Tuning a nanobody against riboflavin kinase

The starting design is a 112-residue nanobody (VHH) that sits against riboflavin kinase using all three CDRs and a stretch of framework. Every effect on binding described here, like every structure, comes from computational prediction and has not been measured. Residues are numbered sequentially along each chain, not by an antibody scheme.

Target sequence: MAALSAVCQRSLQALQPPAKLAGTVVHGFGRGSAQLGFPTANLAINWAEQLDTLTDEERDVRRFVDENRTGIYAAWAQVASGADRGVYKVAMSVGWNPHFGDLERKTIEAWLLHDFEADFYDQRLKLVVVGYVRPELKFDSFDELIREIRADGDFCGAALDGHAAWPADAHFAAP

Starting binder sequence: EVQLVESGGGLVQAGGSLRLSCVASGISYGLGFMAWYRQPPGNERDWVATIALSLYAYADSVKGRFTVSRDNAKNTLYLQMNSLEPEDTATYYCWDIQRDIWGQGTLVTVSS

Predicted structure:
Amino acid sequence: MAALSAVCQRSLQALQPPAKLAGTVVHGFGRGSAQLGFPTANLAINWAEQLDTLTDEERDVRRFVDENRTGIYAAWAQVASGADRGVYKVAMSVGWNPHFGDLERKTIEAWLLHDFEADFYDQRLKLVVVGYVRPELKFDSFDELIREIRADGDFCGAALDGHAAWPADAHFAAP
Amino acid sequence: EVQLVESGGGLVQAGGSLRLSCVASGISYGLGFMAWYRQPPGNERDWVATIALSLYAYADSVKGRFTVSRDNAKNTLYLQMNSLEPEDTATYYCWDIQRDIWGQGTLVTVSS
Repeated sequence: MAALSAVCQRSLQALQPPAKLAGTVVHGFGRGSAQLGFPTANLAINWAEQLDTLTDEERDVRRFVDENRTGIYAAWAQVASGADRGVYKVAMSVGWNPHFGDLERKTIEAWLLHDFEADFYDQRLKLVVVGYVRPELKFDSFDELIREIRADGDFCGAALDGHAAWPADAHFAAP
Repeated sequence: EVQLVESGGGLVQAGGSLRLSCVASGISYGLGFMAWYRQPPGNERDWVATIALSLYAYADSVKGRFTVSRDNAKNTLYLQMNSLEPEDTATYYCWDIQRDIWGQGTLVTVSS
């Protein structure tokens, strides 16, 4: 059968150790339209110049984005302060947010492969980032972008089955 | 209720630049998957650019000239348009893909 997602090559390059991150969801939308259905969360990143002024959590996130390449990652996530505290599979992007007149800054956006009944902005998000999947790419059409996002989700979902011990990790049990 | 308001349109000479803004109001949370579309006079609405999951896509006609970005702290989507051509003349709309909400548009006219 011909591969319908042959545009991008995907593999799981495990982080050793996995990265454990936590912070505030800057923007989280728990329901998608029928067309897209993609609940997403943006993890807050504290860009203060001196790392020693950050909390331990903020510093962990900053070091992660400073030390890791852009692209798609496979991860486990929990909206830890919300009504639904399950640990779910994630396709996570680390990308650049172009801005005119300011420094380019990396972003972390998690696509949680679970439909939440309510929005979860300002809530606490915990992540265990298991591995790197593919580099950042640019796409030629809206349909191509949506197809590749869905393929990222499918790949991450399958790959994380081989890393299923992480939902029980103490990182997701701690406050 | 979420409302999207575009601004930054106007008359510009070919080769010039404009920055469009799309400000979301009536929401307590930020923007997710967003797109820009444009409707040239007498024509259908055409896709311009999308930002979703920190992934970017652009129509062939605008690649290298247009840049989409978000500032989630301000609930604002941007479209930086450089090297404008008369064929870029259109009403530009932002679309919140997840909420399926459109703005009312901002007119860009590029004169030769």

CDR1 lies near the target's H27 and Y121. CDR2 reaches the strands carrying target S93, T107, E109 and W111, while CDR3 meets the loop around target S33. Binder W47, W95 and I97 gather on the target's F142, and framework residues R70 and K63 form salt bridges with target E109 and D140, respectively. Each variant is built on the best design so far, the parent, and compared with it.

The prediction for Y29->L/L55->M places it level with the parent. Binder position 29 only grazes the target with either side chain. The flexible methionine keeps the leucine's contact with target F139 and also reaches I72 and I149, while binder I97 loses a backbone hydrogen bond to target S33. The extra packing brings no net gain, and the starting design remains the parent.

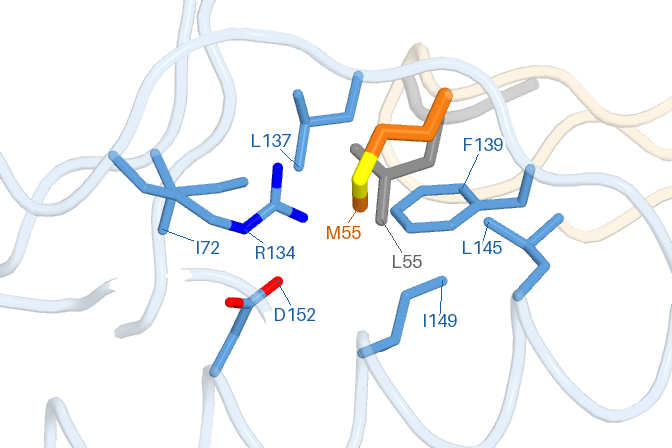
L55->M near target I72, F139 and I149, with the old side chain in gray, the new one in orange and target residues in blue. Only one of the repeated predictions is pictured each time, with dashes for its possible hydrogen bonds; the text follows the consensus of the predictions, so the two can differ.

With S28->N/F33->L/L53->R on the binder, predicted binding falls sharply. The variant has no reliable placement, so only the parent's contacts can guide us. There, binder S28 rests on target Y121, F33 on target F38 and T40, and L53 on target E109, W111 and I149. Arginine might seem a natural partner for that glutamate, but it would also bring a charge against two hydrophobic side chains. The three mutations cannot be judged separately.

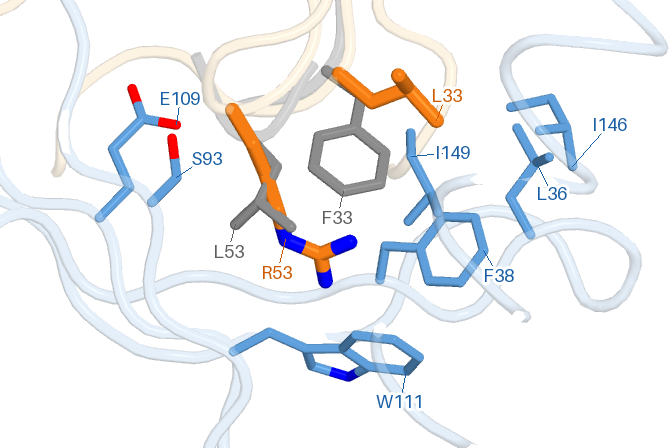
L53->R and F33->L with target L36, F38, E109, W111 and I149.

Carrying Y29->F/L53->F/Y58->F, the binder is predicted to interact more weakly than the parent. Its new F29 packs against target F29, D119 and Y121, and position 58 stays peripheral. Binder F53 keeps the leucine's packing partners and adds target I72 and S93, but its backbone hydrogen bonds to target S93 and E109 disappear, as does the one from binder S54 to target E109. The ring may gain packing at the cost of backbone alignment.

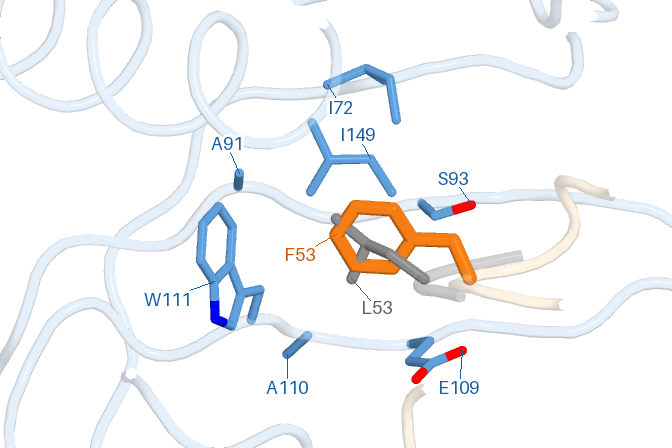
L53->F among target I72, S93, E109, W111 and I149.

Predicted binding for L53->F/I97->L is lower than for the parent. Binder L97 holds on to target S33 and F142 but gives up L36. Position 53 again loses both backbone hydrogen bonds, and neighboring S54 trades its bonds to target T107 and E109 for one to S93. A similar disturbance in two different backgrounds makes the phenylalanine a likely culprit, though it is never tested alone.

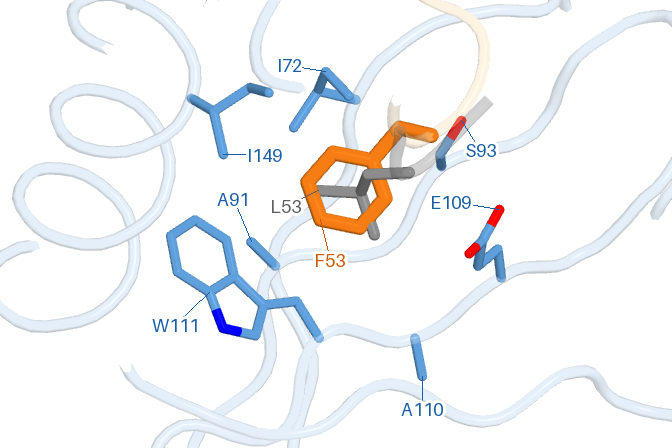
L53->F beside target A91, S93, E109 and W111.

Modelling puts A57->G/Q98->V below the parent. Without its methyl group, binder position 57 all but loses target F139 and L145. Binder V98 packs on target F29, G32 and L36, but cannot make the glutamine's side-chain hydrogen bond to the backbone of target F38. Binder L53 also loses its backbone bonds and its contact with target I149, so a loosened CDR2 may contribute.

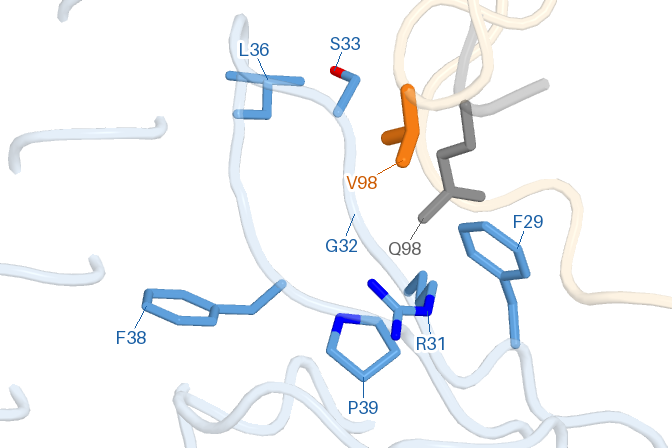
Q98->V against target F29, G32, S33, L36 and F38.

With Y29->Q/A52->S, computed binding goes up. Where the tyrosine only brushed target H27, the glutamine packs on target H27, G28 and Y121 and hydrogen-bonds to the G28 backbone. Binder S52 adds a hydrogen bond to target E109, although L53 and S54 give up some contacts. Two marginal positions now supply polar bonds, which plausibly explains the gain. This variant becomes the parent.

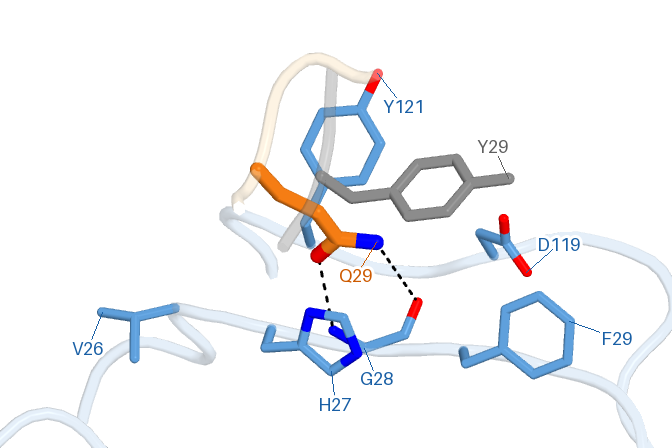
Y29->Q near target H27, G28 and Y121.

A binder carrying L31->H/F33->N/L53->Y is expected to bind far more weakly than this new parent, and no dependable pose emerges. In the parent, binder L31 hardly engages the target, but F33 packs among target L36, T40, E109, W111 and I149. A small polar asparagine would probably leave that largely hydrophobic site unfilled. Tyrosine also adds bulk at binder position 53, which in the parent lies against target H27, N42 and E109.

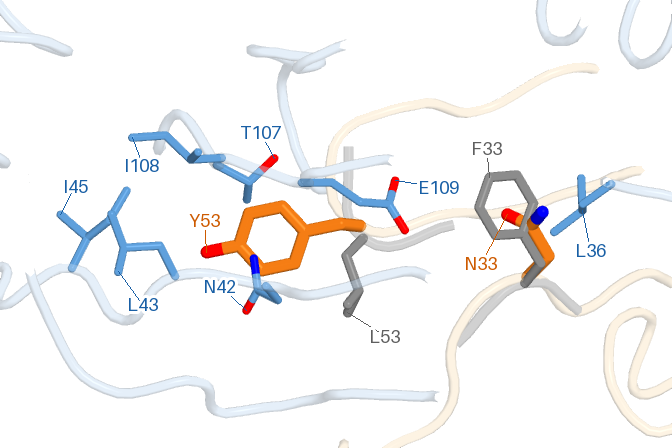
L53->Y and F33->N, laid onto the earlier design's pose, with target L36, N42, T107 and E109.

Binding for S28->Y/I97->F looks much lower than for the parent in the prediction, which cannot settle on a complex. The parent's S28 hydrogen-bonds to target Y121, and its I97 packs on target Q35 and F142. Either aromatic ring could crowd its site, but there is no telling which matters more.

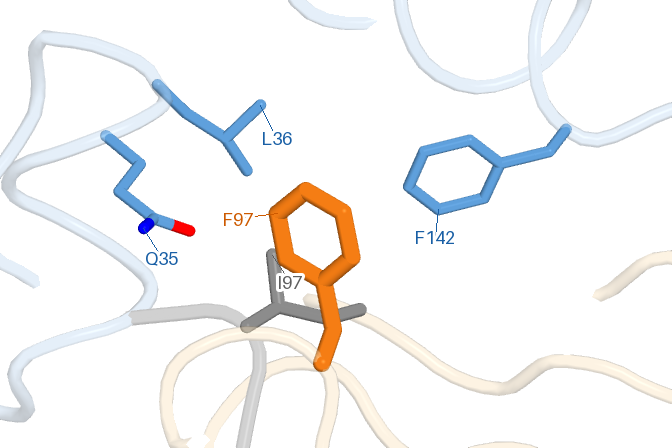
I97->F next to target Q35, L36 and F142.

The calculation places G32->Q/S54->Y far below the parent, with the binder's position uncertain. The parent's S54 fits against target S93 and E109 and hydrogen-bonds to both. Tyrosine also has a hydroxyl, but holds it much too far out to be likely to reproduce those bonds. Binder G32 has little target contact, though replacing a glycine could alter the shape of CDR1.

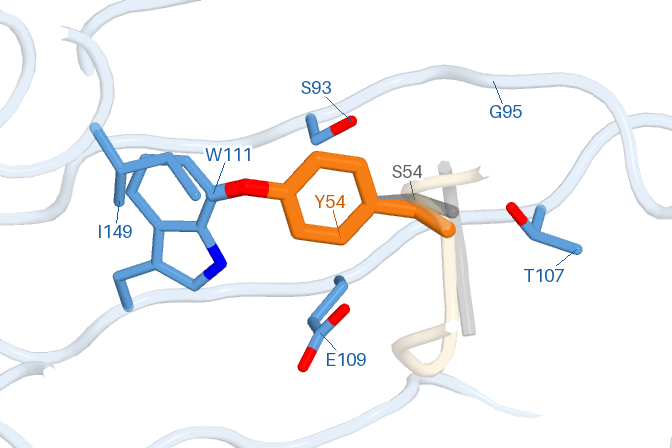
S54->Y with target S93, G95, T107 and E109.

With F33->W/T50->N/R99->Y, predicted binding drops steeply and no credible pose is found. Tryptophan enlarges binder F33 in an already well-packed site, asparagine replaces a threonine resting on hydrophobic target L145, and tyrosine replaces an arginine lying on target F29. Smaller, polar and larger replacements for binder F33 have now all accompanied big losses, which suggests a close fit, though other mutations were always present.

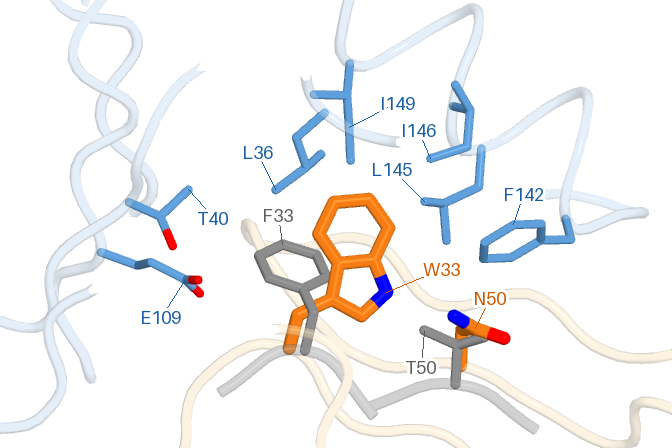
F33->W and T50->N near target L36, T40, F142, L145 and I149.

Carrying G30->S/S54->N/L55->Q, the binder forms a stronger predicted interaction than the parent, in a shifted pose. Binder Q55 retains the leucine's packing on target L145 and I149 and adds F139, while its amide hydrogen-bonds to target R134 and the L137 backbone. The site seems to suit a side chain with a nonpolar stem and a polar tip. Binder N54 keeps a hydrogen bond to target S93 and exchanges E109 for T107. Binder S30 makes only glancing contacts in place of the glycine's backbone bond to target H27, and binder Q29 loses its bond to target G28. All three mutations pass into the new parent.

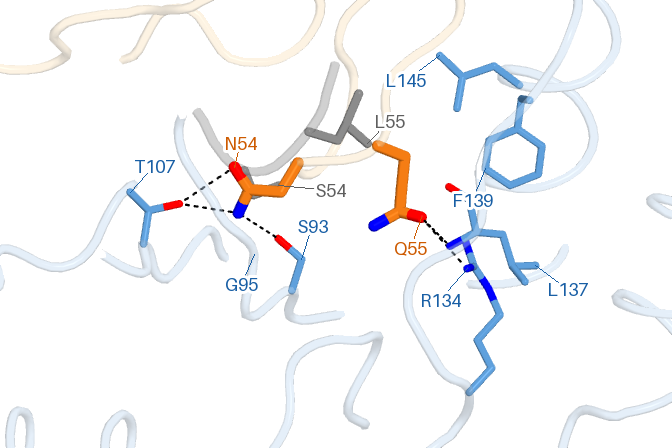
S54->N and L55->Q with target S93, T107, R134, L137 and F139.

Expected binding for S28->L/A57->W/R99->L is far lower than for the parent, and the complex cannot be placed reliably. Binder S28 is only in light contact in the parent, and R99 lies on target F29. The most conspicuous change is at binder A57, whose methyl sits against target F139 and L145, where a tryptophan probably has no room. Together with the earlier glycine variant, this hints that alanine is about the size the site accepts.

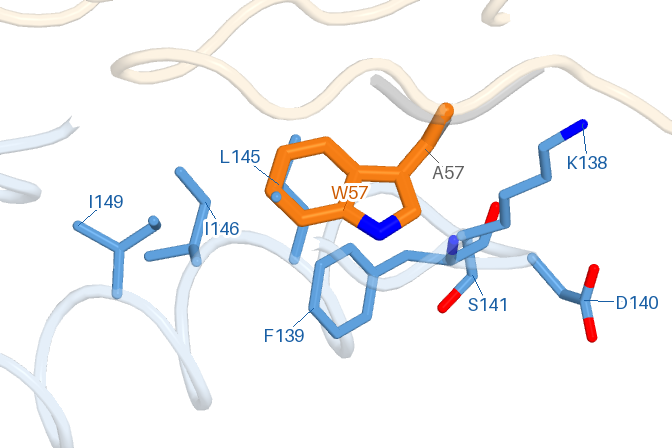
A57->W, laid onto the earlier design's pose, beside target F139, D140 and L145.

Modelling places Q29->R/Q55->F/R99->K far below the parent, without a trustworthy pose. Phenylalanine cannot make binder Q55's hydrogen bonds to target R134 and L137. Leucine and methionine were tolerated without those bonds, however, so the rigid ring may be the greater difficulty. The mutations at binder Q29, which packs on target G28, and R99, which packs on target F29, could also contribute.

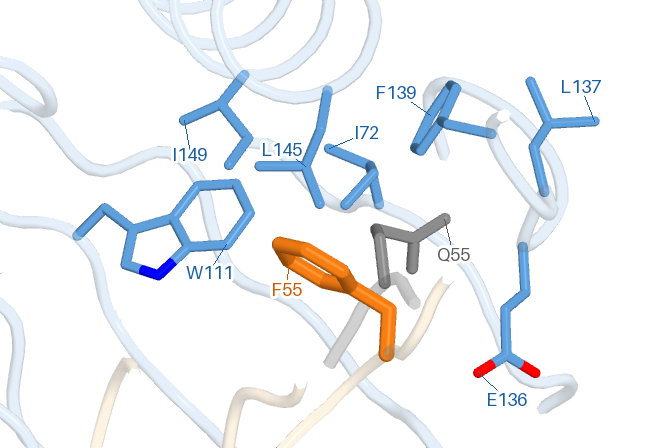
Q55->F among target I72, L137, F139, L145 and I149.

With S28->G/S52->A, predicted binding rises over the parent. Binder S28 only skimmed the target, whereas the glycine makes a backbone-to-backbone hydrogen bond with target F29, perhaps because it lets the loop bend more freely. Position 52 returns to alanine and trades packing on target L145 for fainter contact; the serine's earlier bond to target E109 was already absent in the parent. This variant takes over as the parent.

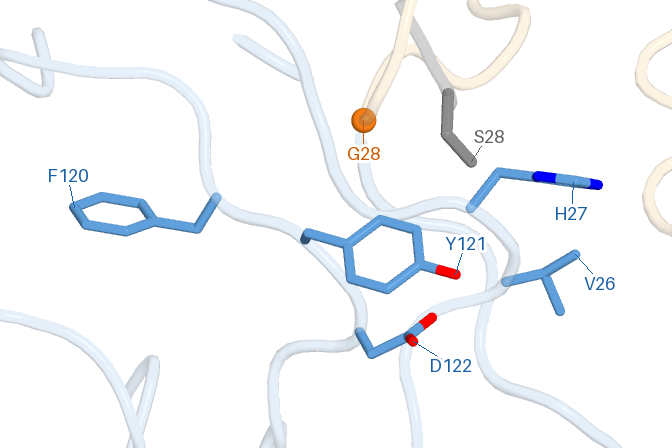
S28->G near target V26, H27 and Y121.

Predicted binding strength for G28->S/N54->S is about level with the parent. Binder position 28 loses the backbone bond to target F29, while S54 keeps the asparagine's hydrogen bonds to target S93 and T107 and adds bonds to E109. The two effects may cancel, or both may be small, so neither the glycine nor the asparagine is shown to be essential. The parent is kept.

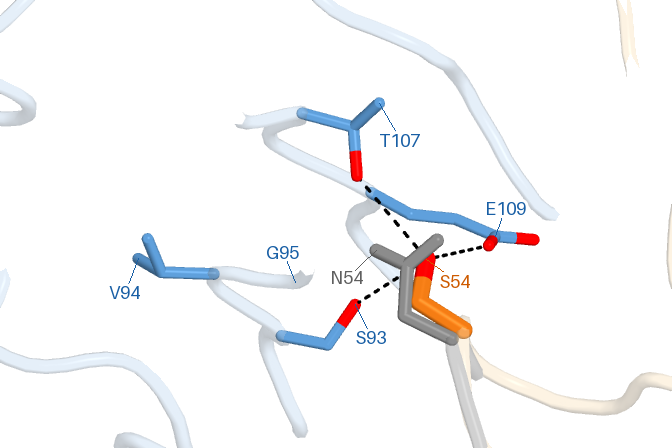
N54->S with target S93, G95, T107 and E109.

The best design overall is therefore the one reached with S28->G/S52->A. It differs from the start by S28->G/Y29->Q/G30->S/S54->N/L55->Q, has a confidently modelled interface, and is predicted to bind far better.

Final binder sequence: EVQLVESGGGLVQAGGSLRLSCVASGIGQSLGFMAWYRQPPGNERDWVATIALNQYAYADSVKGRFTVSRDNAKNTLYLQMNSLEPEDTATYYCWDIQRDIWGQGTLVTVSS

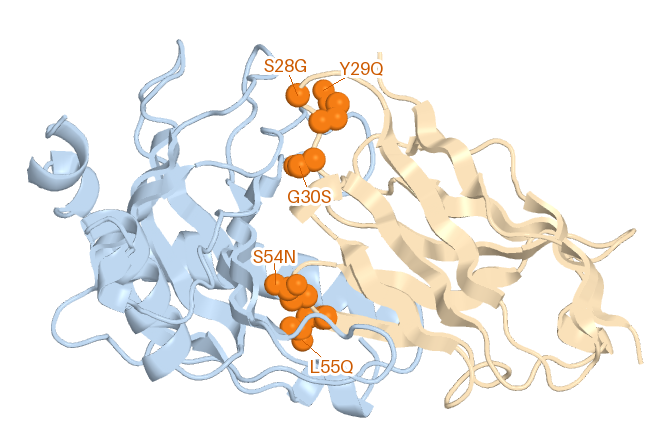
The whole final complex, with the target in pale blue, the binder in pale orange and side chains that differ from the start as orange spheres.

For this target, the predictions favor a hydrophobic core with well-placed polar groups around it. Binder F33 and L53 cover target W111 and I149, while binder W47, T50, W95 and I97 surround target F142, and a small A57 meets target F139 and L145. Binder position 54 suits serine or asparagine, which can bond to target S93 and T107. Position 55 suits glutamine, which packs while reaching target R134 and the L137 backbone. Glycine or serine fits at binder position 28, and glutamine at 29 accompanies a gain. Binder Y56 and Q98, which bond to the target's backbone, and the R70 and K63 salt bridges persist from start to finish.

The predictions discourage aromatic rings at binder positions 53, 54, 55 and 57, arginine at 53, larger side chains at 28, and replacement of F33, I97 or R99. Because every variant combines mutations, these preferences remain inferences, but added bulk repeatedly fares worse than modest side chains that can make hydrogen bonds.